Researcher: The target is a bacteriocin from Commensalibacter intestini: MRNLLQNEVEEISGGSAATVFGNLGATIGNVVNQSFQRTYGYAPAQSAVGPATELGTGIGTIIDSITNPKLIPTAVNDMIQGISDIVGVSKANSALVASK

The starting antibody Fv, numbered sequentially along each chain: VH: EVQLVESGGGLVQPGGSLRLSCATSGYTFTDYYIHWMRQAPGKGLEWVAGIDPEDGDTSHNQRFMDRFTISVDKSTSTAYMQMNSLRAEDTAVYYCARAGVENSGVGRFRLAVWGQGTLVTVSS VL: DIQMTQSPSSLSASVGDRVTITCRASQDIQYRLNWYQQKPGKAPKLLIYYTSTLQSGVPSRFSGSGSGTDYTLTISSLQPEDFATYYCQQFYYLPPTFGQGTKVEIK

A model of the two together, with the target as the first chain:
């Protein structure tokens, strides 16, 4: 019975490094959105927050997998999904810029 | 084509039990988290439980964990929910739903694929 | 459990209207918010995940924004097929929890 040591009692993230790096990813994604707004004067077509959070969580999950190797496939999938979604965001935002 | 089909719903008296099934097809069963959701008539959605079919790890909404248990059968690509000690307030449409991404810690609650639901009515 | 409160509970709108639905969490959920659409007699459909990212196949008239405790779904030009009930879902804390829903009706 170790509720204080279970991240899932308070958070859904897979481990403590996954949570920290996921939150860093979300912050970076928000900064990317703000940078777009400052550069072009309008909001991006798609937000970077989701993909950056996915990638950050995957990176943190690799760290967590040191003590829980079961997490390795999850970490790899989160990173792949994050990268794929970043490409999608980049394409959507480039298309918006070109349309102006 | 990815499909989830719930079955096993019906009318049951208070205190009774039911076993719900979620038959899946069109994808690799063990690669995606499966969840059970419910929706009482005219009400919102409620998460009941989720399972990683690869190793059987479960997570449960504390409200239900004494009475509802979930499992999988890899050989038939089917998820189950055993519902015991049913009460009138358990009357709802029950859905199974699959995550939209493979084996994802952050994406496991991105519920992209849903079954059509099975109605459970608990009435004396 | 994290309470999710949607506003309004229902609204009436005409085709072409801009519709805004808000969702407030009882604690900071760090962008971990999804939006679902549900039509009568049907299962919910995922529209938006991670606050603002559109699910594949979802029309671009749907958009999401927000941070912290306050999140918004916007439909820029309402279409006949958009009359439905919309739910927000937080997934930062266990259990994931849903708002009570917002019904969008034809005027």
């Amino acid at each position: 019975m170790r509720n204080l040591l279970q991240n899932e009692v308070e958070e859904i993230s897979g481990g403590s490094a996954a949570t920290v790096f996921g939150n860093l990813g979300a912050t970076i994604g928000n900064v990317v959105n703000q940078s777009f707004q400052r550069t072009y004067g309008y909001a991006p077509a798609q937000s970077a927050v989701g993909p950056a959070t996915e990638l950050g969580t995957g990176i943190g999950t690799i760290i967590d997998s040191i003590t829980n190797p079961k997490l390795i496939p999850t970490a790899v999938n989160d990173m792949i999904q994050g990268i794929s979604d970043i490409v999608g965001v980049s394409k959507a935002n480039s298309a918006l810029v070109a349309s102006k | 084509e990815v499909q989830l089909v719930e079955s096993g719903g019906g009318l049951v008296q208070p205190g009774g039990s039911l076993r719900l099934s979620c038959a899946t097809s069109g994808y690799t069963f063990t690669d995606y988290y499966i969840h059970w959701m419910r929706q009482a008539p005219g009400k919102g959605l409620e998460w009941v439980a989720g399972i990683d079919p690869e190793d059987g790890d479960t997570s449960h909404n504390q409200r239900f964990m004494d009475r509802f248990t979930i499992s999988v059968d890899k050989s038939t690509s089917t998820a189950y929910m055993q519902m015991n000690s049913l009460r009138a307030e358990d009357t709802a449409v029950y859905y199974c739903a699959r995550a939209g991404v493979e084996n994802s810690g952050v994406g496991r609650f991105r519920l992209a694929v849903w079954g059509q639901g099975t109605l459970v009515t608990v009435s004396s | 459990d994290i309470q999710m409160t949607q506003s309004p509970s229902s609204l009436s709108a005409s085709v072409g209207d801009r519709v805004t639905i808000t969702c407030r969490a009882s604690q900071d959920i760090q962008y971990r918010l999804n939006w679902y659409q549900q039509k009568p007699g049907k299962a919910p459909k995922l529209l938006i995940y991670y606050t603002s990212t559109l699910q594949s196949g979802v029309p671009s008239r749907f958009s999401g924004s927000g941070s912290g405790t306050d999140y918004t779904l916007t439909i820029s030009s309402l279409q006949p097929e958009d009359f439905a009930t919309y739910y927000c879902q937080q997934f930062y804390y266990l259990p994931p929890t849903f708002g009570q829903g917002t019904k969008v009706e034809i005027k």

Modeller: All structures and outcomes here are computed predictions, with no experimental confirmation.

Researcher: The first design combines VH p.Gly50Asp/p.Gly105Tyr and VL p.Gln30Asn/p.Leu94Asp. VH Gly50 has no steady contact, Gly105's backbone hydrogen-bonds to target Asp78, and VL Gln30 and Leu94 touch target Asn23 and Ile12, respectively. Does complementarity improve?

Modeller: Yes, predicted binding improves greatly, making this the current lead. VH Tyr105 keeps the backbone bond and reaches target Ser13, Gly14, Thr61, Leu71 and Thr74. VL Asn30 still touches Asn23, while VL Asp94 gains a backbone bond to target Glu10 despite their like charges. The ring plausibly fills empty space, but no substitution can take sole credit.

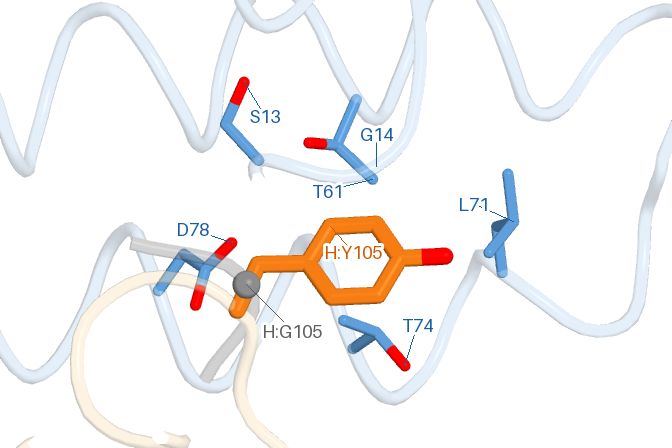
VH p.Gly105Tyr with target Thr61, Leu71, Thr74 and Asp78; the old side chain is gray, the new orange and the target blue. In every panel, a dashed line is a polar contact in that particular model; the description keeps to bonds found in a majority of the models.

Researcher: VL Ser52 now only grazes target Ser47. If p.Ser52Thr were the only difference, would binding remain the same?

Modeller: No, it is predicted to fall sharply. Threonine rests against Ser47 and hydrogen-bonds to target Gly50's backbone, but VL Tyr92 loses its bond to target Asn23. The extra bulk may disturb the fit elsewhere.

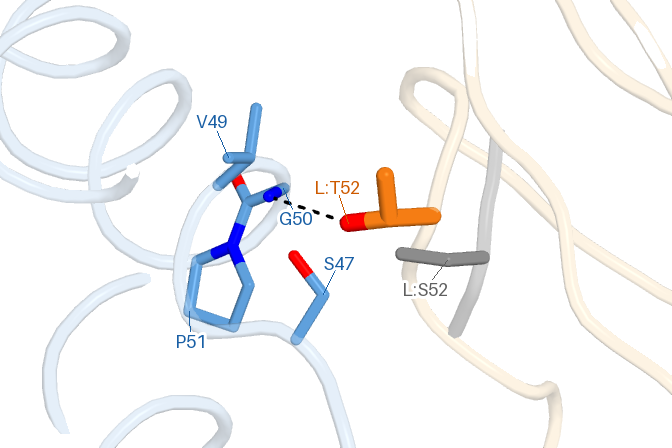
VL p.Ser52Thr with target Ser47, Val49, Gly50 and Pro51.

Researcher: Consider VH p.Tyr105Gln with VL p.Arg32Thr/p.Tyr49Thr/p.Phe91Tyr. VH Tyr105 holds the patch around target Leu71, VL Arg32 and Tyr49 hydrogen-bond to target Asn23 and Asp85, and VL Phe91 brushes target Ile12. Beneficial, detrimental or neutral?

Modeller: Strongly detrimental in the prediction. No reliable binding arrangement emerges. Shrinking several contact residues together probably removes too much support.

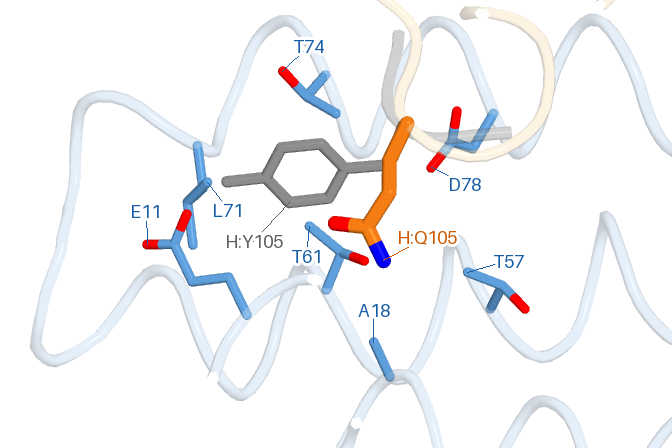
VH p.Tyr105Gln with target Thr61, Leu71, Thr74 and Asp78.

Researcher: VL Tyr49, in the framework, lies against target Asp85 and hydrogen-bonds to it. Would p.Tyr49Phe alone beat the current lead?

Modeller: Probably not; it is predicted to fall far short. Phenylalanine scarcely reaches target Glu54 and Asp85, and VH Arg110 loses its salt bridge to Glu54. This acidic surface seems to need the hydroxyl as a hydrogen-bond donor.

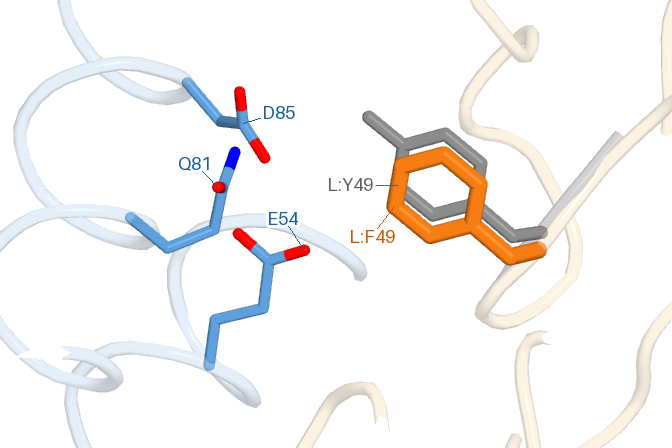
VL p.Tyr49Phe with target Glu54, Gln81 and Asp85.

Researcher: VL Tyr31 covers target Ala26 and Val49 and hydrogen-bonds to target Asn30. Is p.Tyr31Phe an upgrade?

Modeller: No, a large predicted downgrade. The ring keeps both hydrophobic contacts, but the hydrogen bond disappears, suggesting that packing alone is insufficient here.

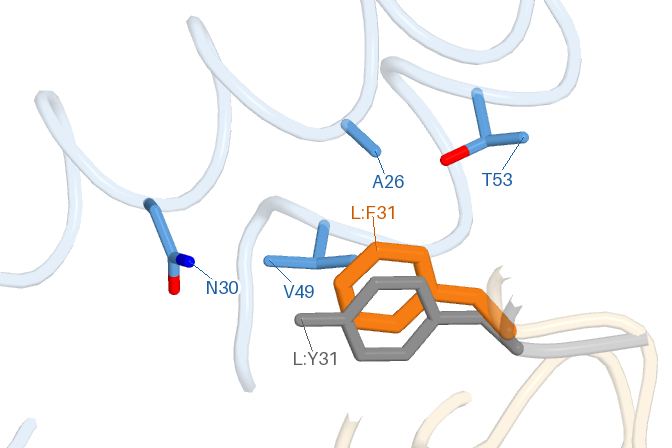
VL p.Tyr31Phe with target Ala26, Asn30 and Val49.

Researcher: Next is VH p.Val101Tyr/p.Tyr105Gly with VL p.Asn30Tyr/p.Tyr92Phe. VH Val101 touches target Gln81, and Tyr105 the Leu71 patch. VL Asn30 meets target Asn23, while VL Tyr92 contacts target Glu11, Ile12, Thr19 and Asn23. Is the fit better?

Modeller: No, modelled binding is much worse, with no dependable placement. Losing VH Tyr105's ring and VL Tyr92's hydroxyl could contribute, as could crowding from the new tyrosines.

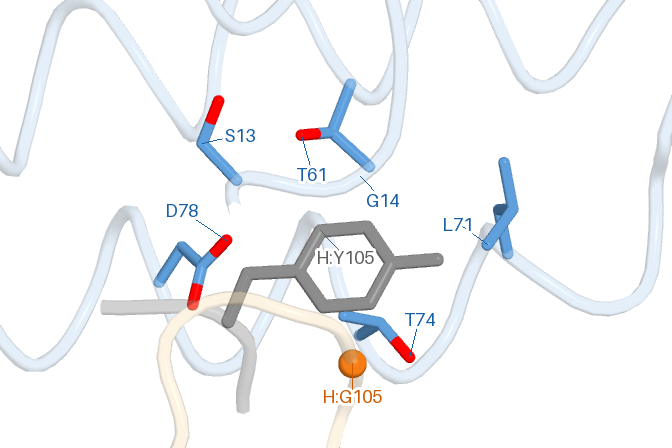
VH p.Tyr105Gly, overlaid on the current lead's pose, with target Thr61, Leu71, Thr74 and Asp78.

Researcher: VL Tyr50 sits against target Gly50, Thr53 and Glu54. With only p.Tyr50Ile, would binding stay the same?

Modeller: No, it is predicted to increase, and this becomes the current lead. Isoleucine touches the same residues, while VH Tyr105 gains target Ala18 and Thr57, though some CDR-H3 hydrogen bonds vanish. A compact hydrophobic side chain may sit more comfortably on this helix.

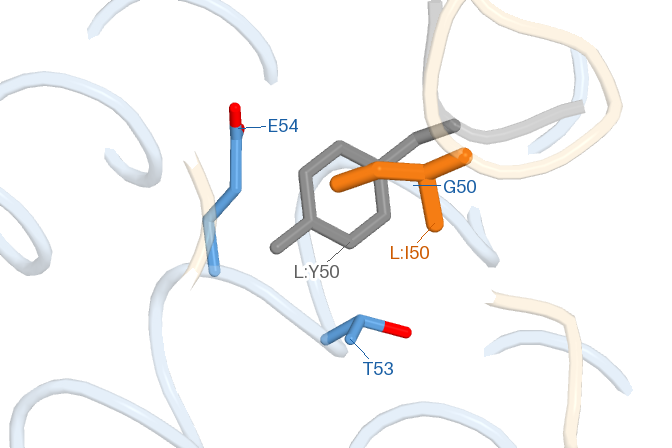
VL p.Tyr50Ile with target Gly50, Thr53 and Glu54.

Researcher: Which label suits VH p.Asn103Asp with VL p.Tyr93Arg? VH Asn103's backbone bonds to target Asn77, and VL Tyr93 skims target Asn3.

Modeller: Neutral, by prediction, so the current lead stays. VH Asp103 keeps the backbone bond and adds a hydrogen bond to target Thr74; VL Arg93 finds no steady partner. Both side chains may be peripheral, or their effects may cancel.

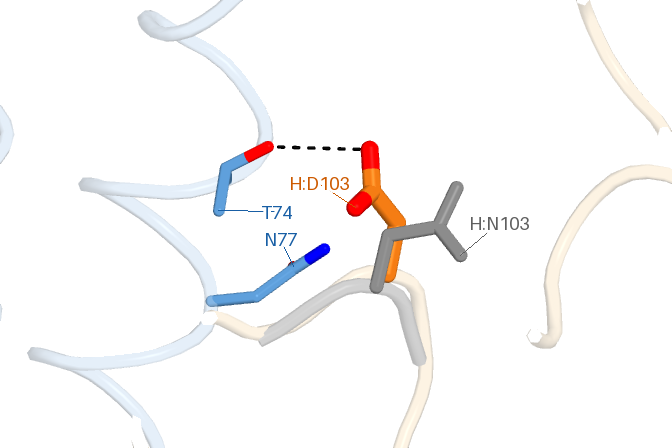
VH p.Asn103Asp with target Thr74 and Asn77.

Researcher: Would VH p.Arg110Lys with VL p.Ile50Pro beat the current lead? VH Arg110 now barely reaches target Glu54 and Gln81; VL Ile50 contacts target Gly50, Thr53 and Glu54.

Modeller: Probably not; predicted binding is far weaker. Lysine only grazes Gln81, proline loses Thr53, and VL Tyr49's bond to target Asp85 breaks. Proline may distort the neighbouring backbone, though the lysine could also matter.

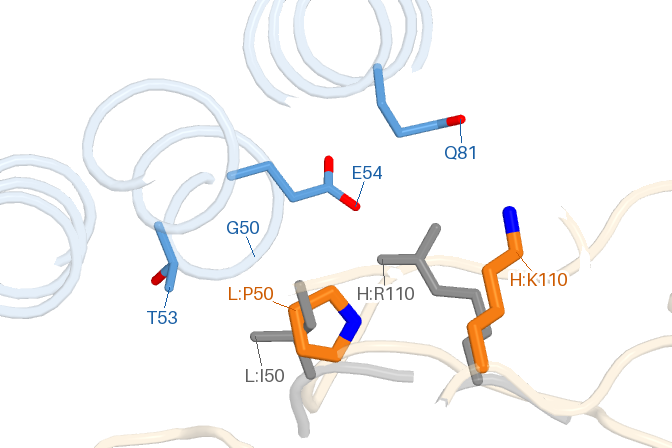
VL p.Ile50Pro and VH p.Arg110Lys with target Gly50, Thr53, Glu54 and Gln81.

Researcher: Is VH p.Ser59Asn with VL p.Thr53Leu an upgrade? VH Ser59 has no steady contact, and VL Thr53 just brushes target Gly50, Pro51 and Asp85.

Modeller: Yes, a predicted upgrade, and both carry forward. VL Leu53 settles against all three, and VH Ser104 gains contacts with target Asn77, Asp78 and Gln81. VH Asn59 remains without a partner. Leucine's longer reach is a plausible cause, but it is not isolated.

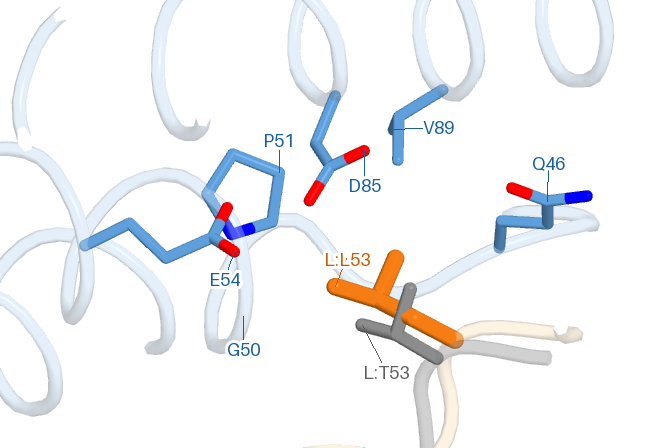
VL p.Thr53Leu with target Gly50, Pro51 and Asp85.

Researcher: Take VH p.Tyr105Pro/p.Val106Arg with VL p.Thr51Ala/p.Leu53Ser. VH Tyr105 spans target Ala18, Thr61, Leu71 and Thr74, and Val106 meets target Glu54, Thr57 and Asp78. VL Thr51 has no steady contact; Leu53 covers target Gly50, Pro51 and Asp85. Does complementarity improve?

Modeller: No, predicted binding worsens greatly, and the antibody shifts. VH Arg106 forms salt bridges with Glu54, Asp78 and Asp85, but Pro105 retains only Thr61, and VL Ser53 just bonds to Gly50's backbone. Charge pairing apparently cannot offset the lost packing and backbone bonds to Asp78.

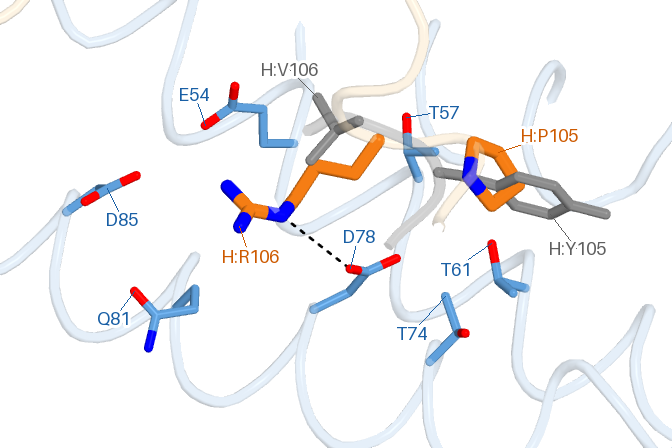
VH p.Tyr105Pro/p.Val106Arg with target Glu54, Thr61, Asp78 and Asp85.

Researcher: VL Ser52 still grazes target Ser47. Would p.Ser52Asn alone leave binding unchanged?

Modeller: No, it is predicted to decrease. Asparagine bonds to Ser47's backbone, but VH Ser104 loses its packing against target Asn77 and Asp78. As with threonine, a local gain seems to cost contacts elsewhere.

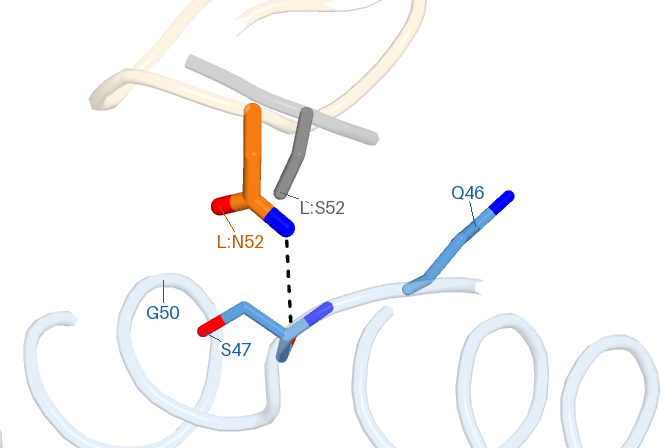
VL p.Ser52Asn with target Gln46, Ser47 and Gly50.

Researcher: VL Arg32 hydrogen-bonds to target Asn23 and lies against target Thr53. How would you label p.Arg32Tyr?

Modeller: Heavily detrimental in the model. Tyrosine keeps Thr53 but bonds to target Thr57 instead of Asn23. The antibody moves, and VH Val101 and Ser104 lose packing. Arginine's reach to Asn23 may help hold the orientation.

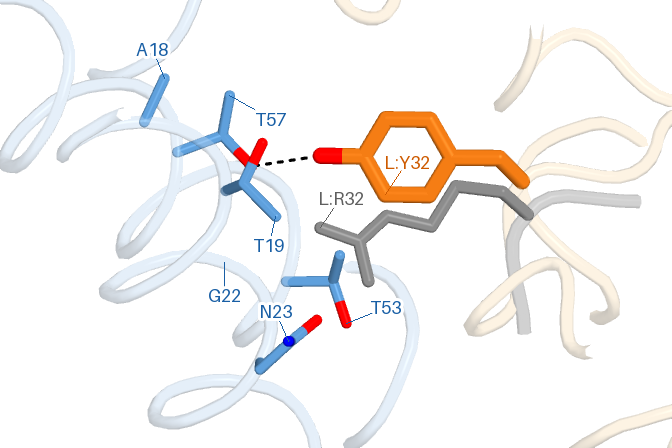
VL p.Arg32Tyr with target Asn23, Thr53 and Thr57.

Researcher: Could VH p.Val101Tyr/p.Asn103Leu with VL p.Ile50Tyr/p.Leu53Ser beat the current lead? VH Val101 and Asn103 meet target Gln81 and Asn77. VL Ile50 touches target Gly50 and Glu54, and Leu53 target Gly50, Pro51 and Asp85.

Modeller: Probably not; it is predicted to trail badly. Both VH positions keep their contacts, but VL Tyr50 trades Gly50 for target Thr53, VL Ser53 scarcely touches anything, and VH Ser104 loses contacts. Weaker packing around target Gly50 is a likely contributor.

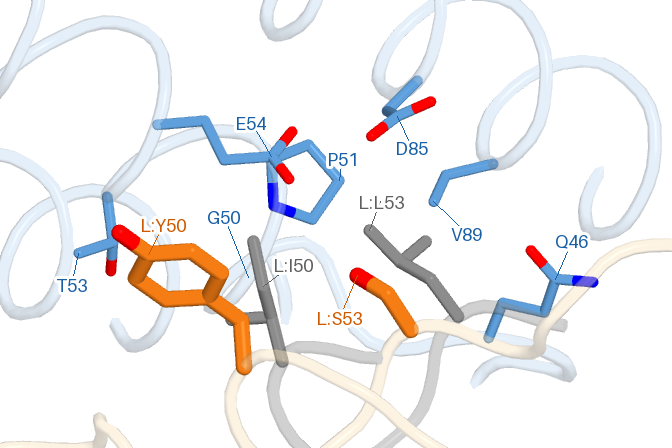
VL p.Ile50Tyr/p.Leu53Ser with target Gly50, Pro51, Glu54 and Asp85.

Researcher: Is VH p.Asp57Met/p.Ser104Arg/p.Tyr105Phe with VL p.Arg32Lys an upgrade? VH Asp57 forms a salt bridge with target Lys70, Ser104 bonds to target Asp78 and Gln81, and Tyr105 covers the Leu71 patch. VL Arg32 bonds to target Asn23.

Modeller: No, a steep predicted downgrade, without a trustworthy complex. Removing the acidic partner or crowding Ser104's site could explain it, but the effects cannot be separated.

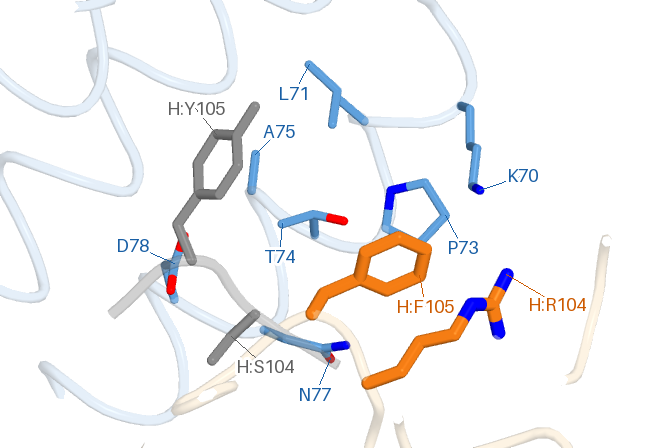
VH p.Ser104Arg/p.Tyr105Phe, overlaid on the current lead's pose, with target Leu71, Thr74, Asn77 and Asp78.

Researcher: Which design is best overall?

Modeller: The one carrying VH p.Gly50Asp/p.Ser59Asn/p.Gly105Tyr and VL p.Gln30Asn/p.Tyr50Ile/p.Thr53Leu/p.Leu94Asp. Its interface is confidently modelled, and its predicted binding far exceeds the start's.

Its sequence: VH: EVQLVESGGGLVQPGGSLRLSCATSGYTFTDYYIHWMRQAPGKGLEWVADIDPEDGDTNHNQRFMDRFTISVDKSTSTAYMQMNSLRAEDTAVYYCARAGVENSYVGRFRLAVWGQGTLVTVSS VL: DIQMTQSPSSLSASVGDRVTITCRASQDINYRLNWYQQKPGKAPKLLIYITSLLQSGVPSRFSGSGSGTDYTLTISSLQPEDFATYYCQQFYYDPPTFGQGTKVEIK

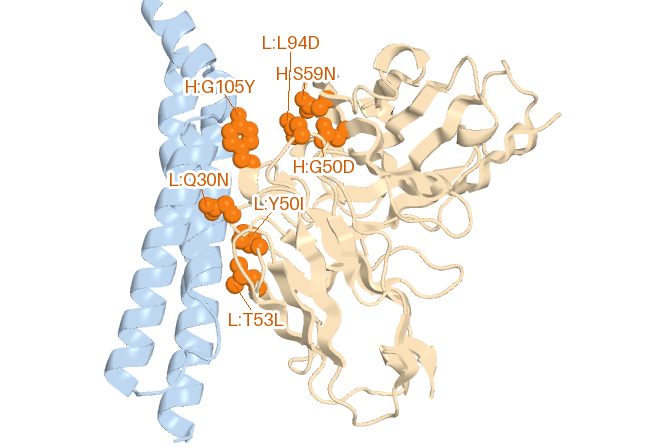
The final complex, target pale blue and binder pale orange, with side chains differing from the start as orange spheres.

Researcher: What does this target want from a binder?

Modeller: The predictions favor hydroxyl-bearing tyrosines at VL 31 and 49, facing target Asn30 and Asp85, and VL Arg32 reaching target Asn23. They favor aliphatic packing around target Gly50 from VL Ile50 and probably Leu53, with a small serine at VL 52.

With less direct evidence, they favor VH Tyr105 on the Leu71 patch, flanked by compact Ser104 and Val106 at target Asp78. VH Asp52, Asp55 and Asp57 pair with target Lys70, and VL Tyr92 bonds to target Asn23.

Avoid stripping those hydroxyls, enlarging VL 52, or trading broad packing for extra salt bridges: in these models, a new polar contact often comes with losses elsewhere.